Substitutions in a minibinder against a DauR-like regulator

The target was a transcriptional regulator DauR-like HTH domain-containing protein from Actinomycetota. The site comprised a largely hydrophobic face of its N-terminal helix, a neighboring strand and nearby loops.

Target sequence: MTEPHPLATAIAPLLRRTGGTVVPLEQRQPGDVVLHWQDAPAIAVRLPGEELTSALDRVIGQVEFELGARLSDLPRADKQRAVRLLEERGAFTLRKSVESVAKTLGVSRFTVYNYLNREQSDR

Starting binder, 65 residues: SNLMKTLEEVIEQAVRHGISEKEFEDILEIIDKKLLPSLSPEEKEEIKKELRRRFRELKKAKAKN

Backbone model:
């Protein structure tokens, strides 16, 4: 193990997010993703099962992509809209979701409950 | 860190290390499998199309310098 392949260095942020590991080509298994370099196979990436990413994190990510912003960066006025989008995608049917959403938005759980109540009243 | 920050960082690192558009497709396969599994096929394609666009634009910006 002398120097990391440029591909391995380039994808390090992705490996941290997914829990993936670099695997030499000769040790690859079915399900590993082969990465090519200059038109030839170079490394493989082994990805763990889907349990590593929570369903709530996926719903949060979908809302952040739709809004074009991180939930933690939203101005206070837009946080109610984010809670509405999360509710529409079923985020609050998941265990401990209110606590997690509150932490992500940087507000109290009381504030998230108030946003959910206003959503019902404003309809 | 959140998903958008991860994706932006991946694009920046791919450009920094001279990864080609063809090689970037392998990276997109990892993203599709592990970061987008709850999305419809159409939504996944929209996100990958946008990631390809951002990758190409950043490569062009680097090449001009």
């Amino acid at each position: 193990m002398t120097e990391p392949h440029p591909l391995a260095t380039a994808i390090a942020p992705l490996l941290r997010r997914t829990g993936g590991t670099v695997v030499p080509l000769e040790q690859r298994q079915p399900g590993d993703v082969v990465l090519h370099w200059q038109d030839a196979p170079a490394i493989a990436v082994r990805l763990p099962g889907e349990e590593l990413t929570s369903a709530l994190d996926r719903v949060i990510g979908q809302v952040e992509f739709e809004l074009g912003a991180r939930l933690s960066d939203l101005p206070r006025a837009d946080k109610q809209r984010a809670v509405r989008l999360l509710e529409e995608r079923g985020a609050f049917t998941l265990r401990k979701s209110v606590e997690s959403v509150a932490k992500t938005l940087g507000v109290s759980r009381f504030t998230v409950y108030n946003y959910l109540n206003r959503e019902q009243s404003d309809r | 860190s959140n998903l958008m920050k991860t994706l932006e960082e991946v694009i920046e690192q791919a450009v920094r290390h001279g990864i080609s558009e063809k090689e970037f497709e392998d990276i997109l396969e990892i993203i599709d499998k592990k970061l987008l599994p709850s999305l419809s096929p159409e939504e996944k394609e929209e996100i990958k199309k946008e990631l390809r666009r951002r990758f190409r634009e950043l490569k062009k910006a680097k090449a001009k310098n």

All structures and binding outcomes described here were computed, not measured.

In the starting model, binder helix 1 lay along target Thr9, Ala10, Pro13, Leu14 and Arg17. Helix 2 placed hydrophobic side chains against target Ile11 and Leu14 and acidic ones beside target His36 to Gln38. Each candidate was built from the running best, initially this design.

Candidate 1. In comparison to the running best, the binder carrying A14K/I19E showed a large loss of predicted affinity. Binder Ala14 had grazed target Ala10, and binder Ile19 had rested against target Leu7, but the variant could not be placed reliably. Charges probably suited this hydrophobic patch poorly, although the two substitutions were not separated.

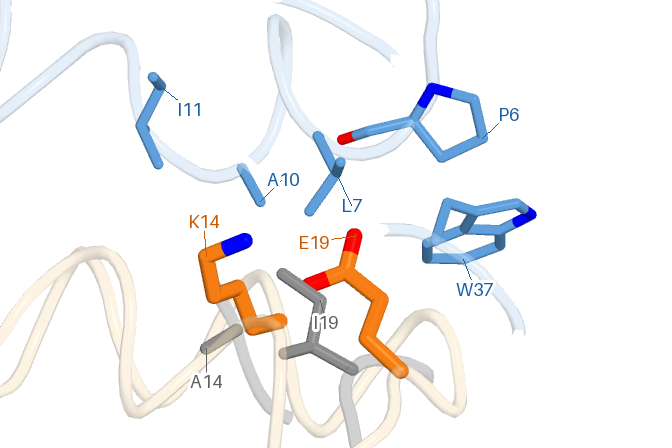
A14K/I19E laid onto the earlier pose, with old side chains gray, new ones orange, and target residues, including Leu7, Ala10 and Trp37, blue. These views use one predicted model apiece and draw its polar contacts as dashes; the discussion ignores those that don't recur across predictions.

Candidate 2. Applied to the running best, T6E/E9Y was predicted to be about binding-neutral. Binder Glu6 kept the contact with target Arg17 and added a salt bridge to it. Binder Tyr9 stayed against target Pro13 but gave up the glutamate's salt bridge to target Arg16. The gain and loss may have canceled, and the pair was not kept.

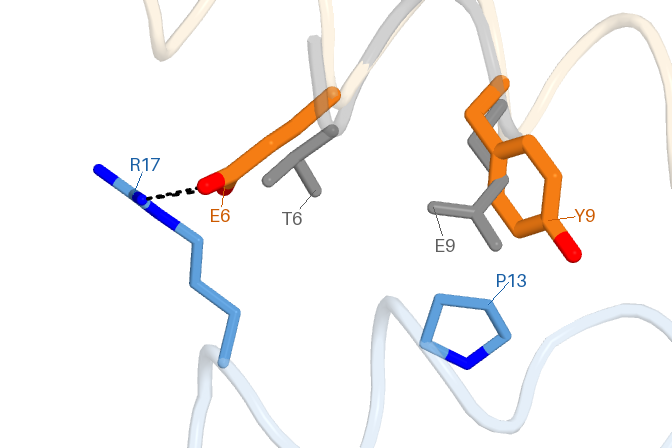
T6E/E9Y beside target Pro13 and Arg17, with the old binder laid onto the new pose.

Candidate 3. Against the target, the M4V variant was predicted to perform on par with the running best. Neither side chain at this helix 1 position made a lasting target contact, which plausibly explained the indifference. The binder retained Met4.

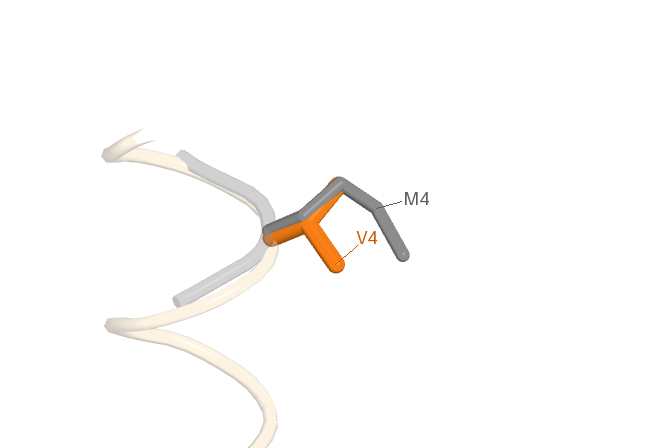
M4V, with the old binder laid onto the new pose and no target residue near enough to draw.

Candidate 4. E23L was likely a large setback. On helix 2, binder Glu23 had lain against target His36 and Trp37 and hydrogen-bonded to the backbone of target Gln38. With leucine, no dependable binding mode emerged. Its side chain cannot accept a hydrogen bond, suggesting that hydrophobic contact could not replace this polar anchor.

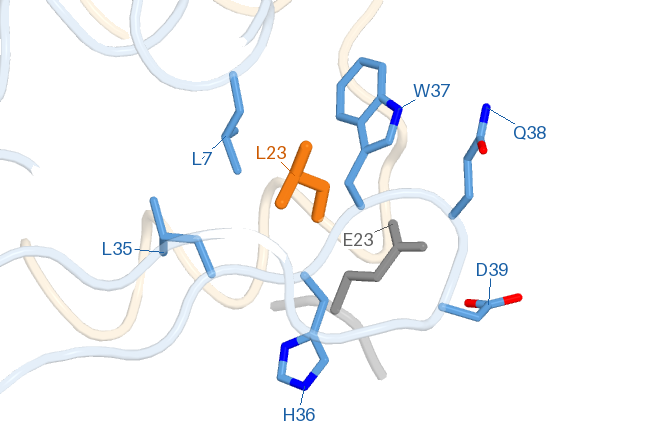
E23L near target His36, Trp37 and Gln38.

Candidate 5. Compared with the running best, the binder carrying Q13V showed a loss of computed affinity. Binder Gln13 had covered target Ala10, whereas the variant's placement was uncertain. Short, β-branched valine may have reached the target less well or been less comfortable in helix 1.

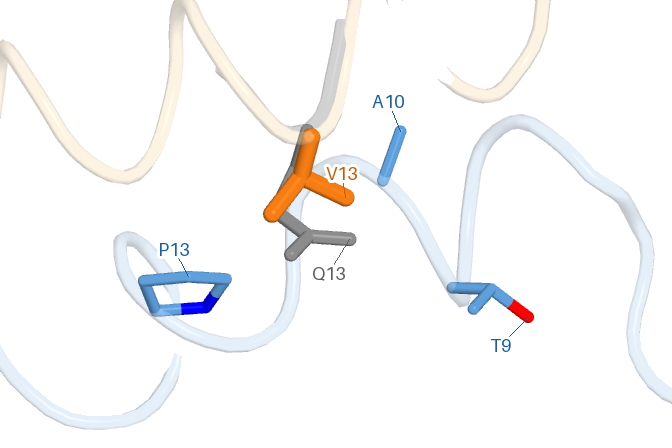
Q13V laid onto the earlier pose, near target Thr9, Ala10 and Pro13.

Candidate 6. Applied to the running best, N2Y/E23R strongly disfavored modelled binding. Binder Asn2 had only brushed target Arg17, while binder Glu23 had held the target Gln38 backbone. The new contacts could not be established. Reversing the charge and removing the acceptor at position 23 seemed the likelier cause, given E23L, but N2Y could have contributed.

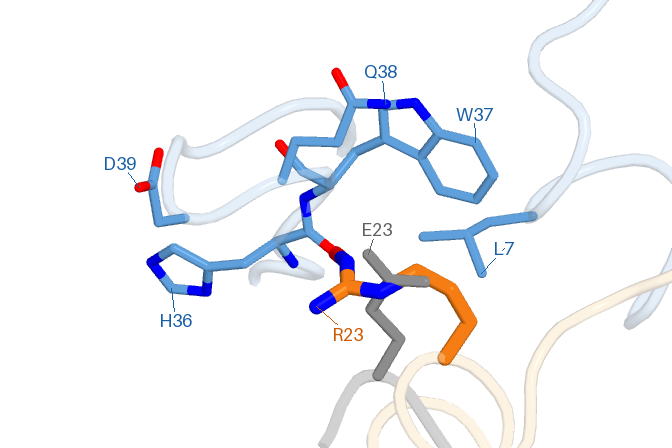
E23R beside target Trp37, Gln38 and Asp39.

Candidate 7. The S1Q variant performed on par with the running best in the prediction and was not kept. Neither residue at the binder's N-terminus engaged the target consistently. Elsewhere, the salt bridge from binder Glu9 to target Arg16 disappeared without evident cost, suggesting that it contributed little.

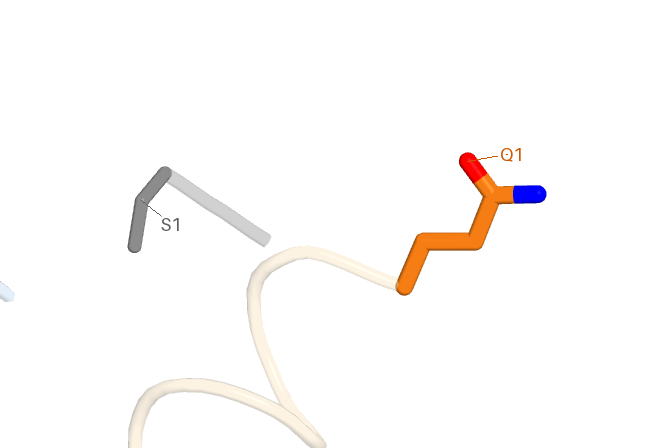
S1Q, with the old binder laid onto the new pose and no target residue within drawing range.

Candidate 8. Q13M/H17M was likely a major setback. Binder Gln13 and His17 had together covered target Thr9 and Ala10, and the variant had no trustworthy placement. This end of helix 1 may have needed some polar character, though neither methionine was tested alone.

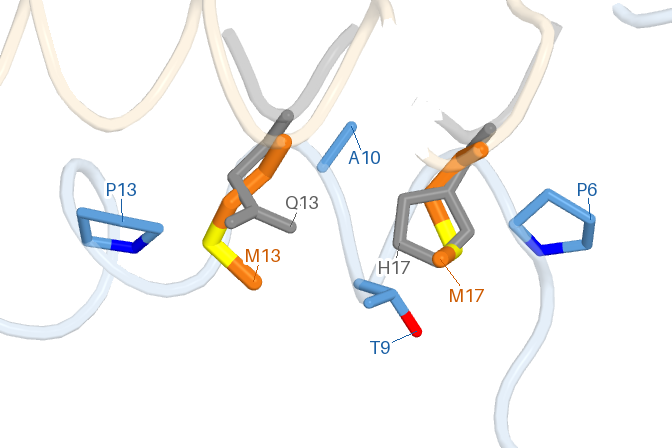
Q13M/H17M near target Pro6, Thr9, Ala10 and Pro13.

Candidate 9. In comparison to the running best, the binder carrying M4N/A14S showed essentially no change in predicted affinity. Binder position 4 remained uninvolved, and Ser14 skimmed target Ala10 as alanine had, probably tolerated because it was also small. New contacts from binder Val10 to target Pro13 and binder Ile30 to target Leu35 brought no clear benefit. The starting design remained the running best.

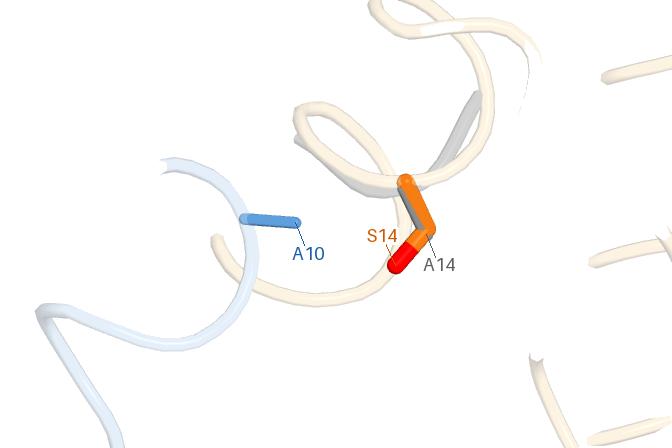
A14S beside target Ala10, with the old binder laid onto the new pose.

Candidate 10. Applied to the running best, D26E favored predicted binding. Binder Asp26 had contacted target Leu35 and hydrogen-bonded to both the backbone and side chain of target His36. Glutamate preserved these interactions and also lay against His36, while binder Lys34 lost contact with target Thr18. The extra methylene probably let the carboxylate reach the strand more comfortably while adding contact surface. D26E was carried forward.

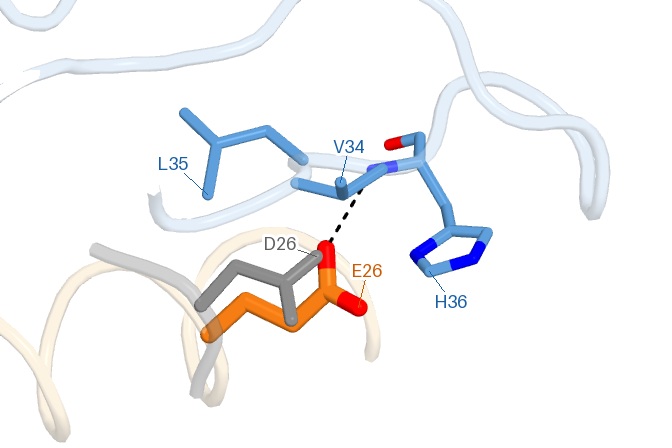
D26E alongside target Val34, Leu35 and His36.

Candidate 11. Against the target, the E26A variant was predicted to perform far worse than the new running best. Alanine removed the carboxylate that had bonded to target His36, and the complex was no longer well defined. Together with the aspartate result, this suggested that the hydrogen-bonding group mattered greatly and that chain length tuned its fit.

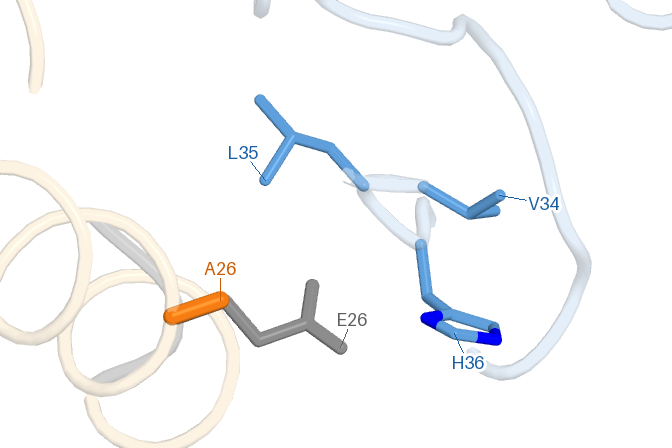
E26A laid onto the earlier pose, alongside target Val34, Leu35 and His36.

Candidate 12. Q13Y was likely a wash and was not kept. Binder Tyr13 retained the contact with target Ala10 and reached target Pro13. As the pose shifted, binder Thr6 left Pro13 and hydrogen-bonded to target Arg17, binder His17 met Ala10, and binder Ile31 left target Leu14. These changes may have balanced out. Unlike valine, tyrosine offered reach without β-branching, which could explain why it was tolerated.

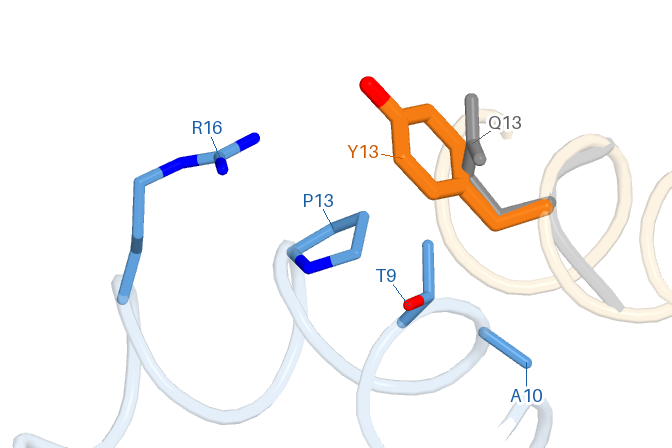
Q13Y near target Ala10, Pro13 and Arg16, with the old binder laid onto the new pose.

Candidate 13. Compared with the running best, the binder carrying V10L/I30W showed a loss of modelled affinity. At binder position 10, leucine traded target Pro13 for Ile11 while keeping Leu14. At position 30, tryptophan gained target Ile11, Leu15 and Val45 but lost Val33 and Leu47. The pose moved, and binder Lys34 formed a salt bridge with target Glu50. Despite the new contacts, the added bulk may have forced a poorer overall fit.

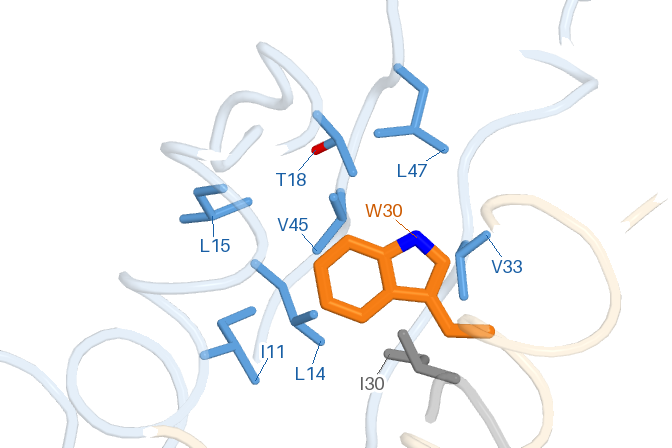
I30W among target Ile11, Leu14, Leu15, Val33, Val45 and Leu47.

Candidate 14. Applied to the running best, H17Q/K34R favored computed binding. In a shifted pose, binder Gln17 contacted target Pro6 and Thr9, as histidine had. Binder Arg34 kept lysine's contact with target Leu47, hydrogen-bonded to the target Pro48 backbone and formed a salt bridge with target Glu50. Arginine's broad guanidinium group can engage several acceptors, making it a plausible source of the gain, but neither substitution was isolated. Both were carried forward with D26E.

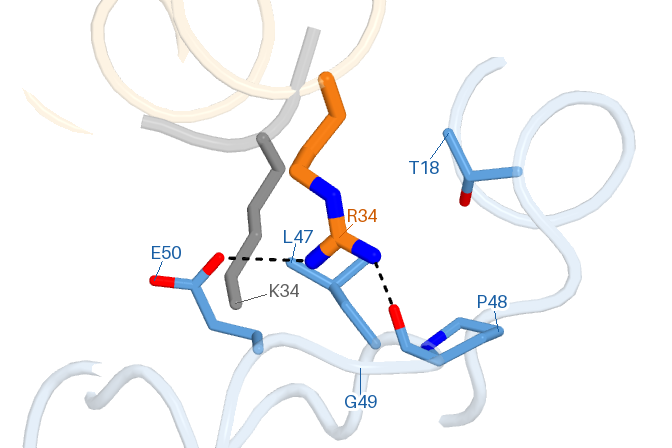
K34R beside target Leu47, Pro48 and Glu50.

Candidate 15. The V10E/I27W variant performed far worse than the running best in the prediction. Binder Val10 and Ile27 had sat against target Pro13 and Ile11, respectively, and the variant found no convincing arrangement. Burying a charge against the hydrophobic helix, crowding it with tryptophan, or both could have been responsible.

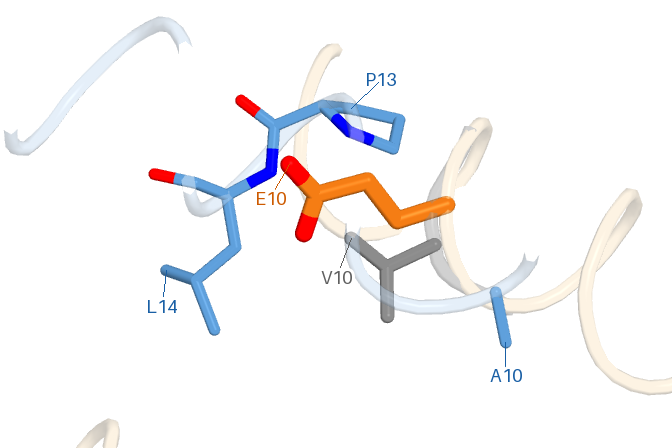
V10E laid onto the earlier pose, near target Ala10, Pro13 and Leu14.

Candidate 16. I19W/E23T was likely a large setback. In the binder's loop, Trp19 kept target Leu7 and Trp37 but exchanged Ala10 for Ile11. Binder Thr23 bonded to the target His36 backbone, giving up glutamate's contacts with Trp37 and Gln38. The binder shifted, gaining contacts around target Pro6, His36 and Trp37 while its Glu9 and Val10 left target Pro13. Either the bulkier loop or the lost anchor may have displaced it.

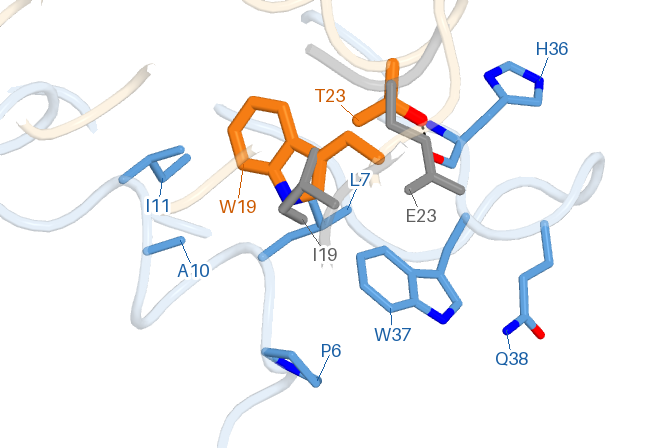
I19W/E23T near target Leu7, Ile11, His36, Trp37 and Gln38.

Candidate 17. In comparison to the running best, the binder carrying E9D/E23D showed a large loss of predicted affinity. Binder Asp9 still met target Pro13, and binder Asp23 still engaged target Trp37 and the Gln38 backbone. However, the pose changed: binder Glu26 lost its bond to the target His36 side chain, and binder Ile30 and Ile31 left target Leu14. The shorter acids may have kept their partners by pulling the binder out of register, at a cost that new contacts with target Leu7, Leu14 and Val33 did not repay.

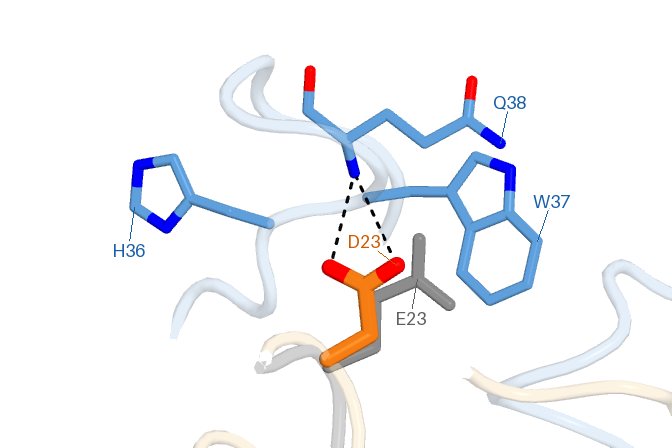
E23D beside target His36, Trp37 and Gln38, with the old binder laid onto the new pose.

Candidate 18. Applied to the running best, E23Y/I27M strongly disfavored predicted binding. Binder Glu23 had bonded to the target Gln38 backbone and binder Ile27 had covered target Ile11, but the variant's geometry was too uncertain to interpret. Loss of the glutamate fitted the earlier results at position 23, although a cost from methionine could not be excluded.

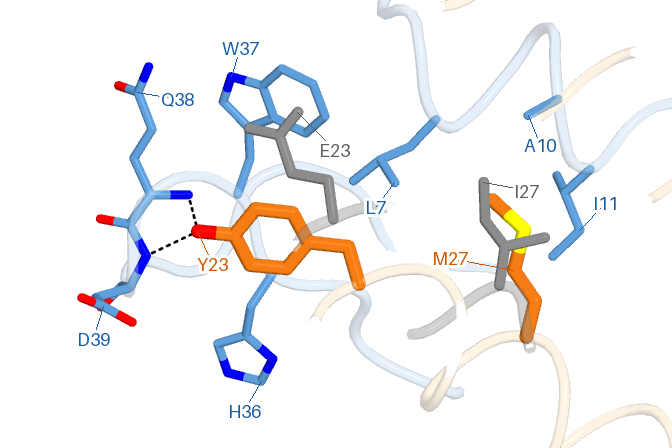
E23Y/I27M near target Ile11, Trp37 and Gln38.

Candidate 19. Against the target, the I19V/N65Q variant was predicted to perform better than the running best. Binder Ile19 had nestled against target Leu7, Ala10 and Trp37, which the smaller valine met only lightly. Binder position 65 had no persistent target contact before or after. The contacts did not explain the gain or show which substitution produced it. Both were carried forward.

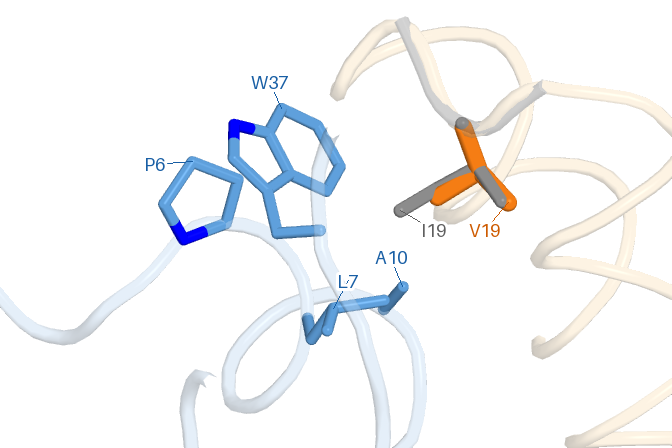
I19V near target Pro6, Leu7, Ala10 and Trp37.

The overall best was candidate 19, carrying H17Q/I19V/D26E/K34R/N65Q relative to the start. Its predicted binding was far better than the starting design's, and its interface was modelled with confidence.

Final binder: SNLMKTLEEVIEQAVRQGVSEKEFEEILEIIDKRLLPSLSPEEKEEIKKELRRRFRELKKAKAKQ

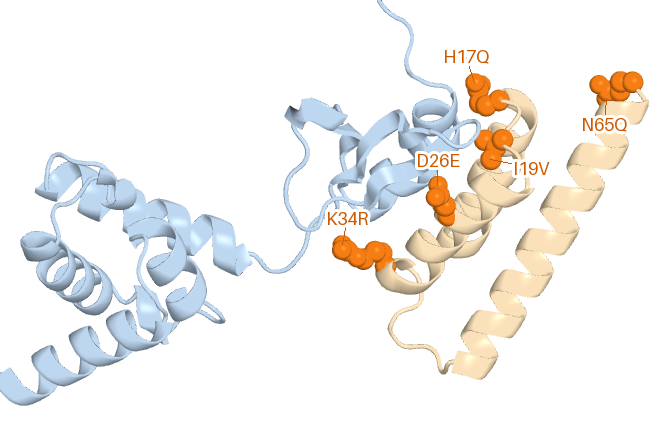
The whole final complex, with the target pale blue, the binder pale orange and side chains that differ from the start as orange spheres.

The predictions most clearly favored glutamates at binder positions 23 and 26, hydrogen-bonded to the target Gln38 backbone and to target His36, respectively. Every candidate that replaced Glu23 fared far worse, although only leucine was tested alone. At position 26, glutamate beat aspartate and was far better than alanine.

Beside these anchors, the favored design kept aliphatic side chains at binder Val10, Ile27, Ile30, Ile31 and Leu35, covering target Ile11, Pro13, Leu14 and Val33. At the edges, the predictions favored binder Gln17 near target Pro6 and Thr9 together with binder Arg34 near target Leu47 and Pro48, though the salt bridge to target Glu50 was not evident in the final model. They also favored a small hydrophobic valine at binder position 19, tested only alongside N65Q. Position 13 accepted glutamine or tyrosine, and the substitutions at positions 1 and 4 made little difference.

The predictions argued against removing either anchoring carboxylate and against valine at position 13. Paired substitutions suggested, less certainly, avoiding charges at binder positions 10, 14 and 19, tryptophan at 19, 27 and 30, and methionine at both 13 and 17.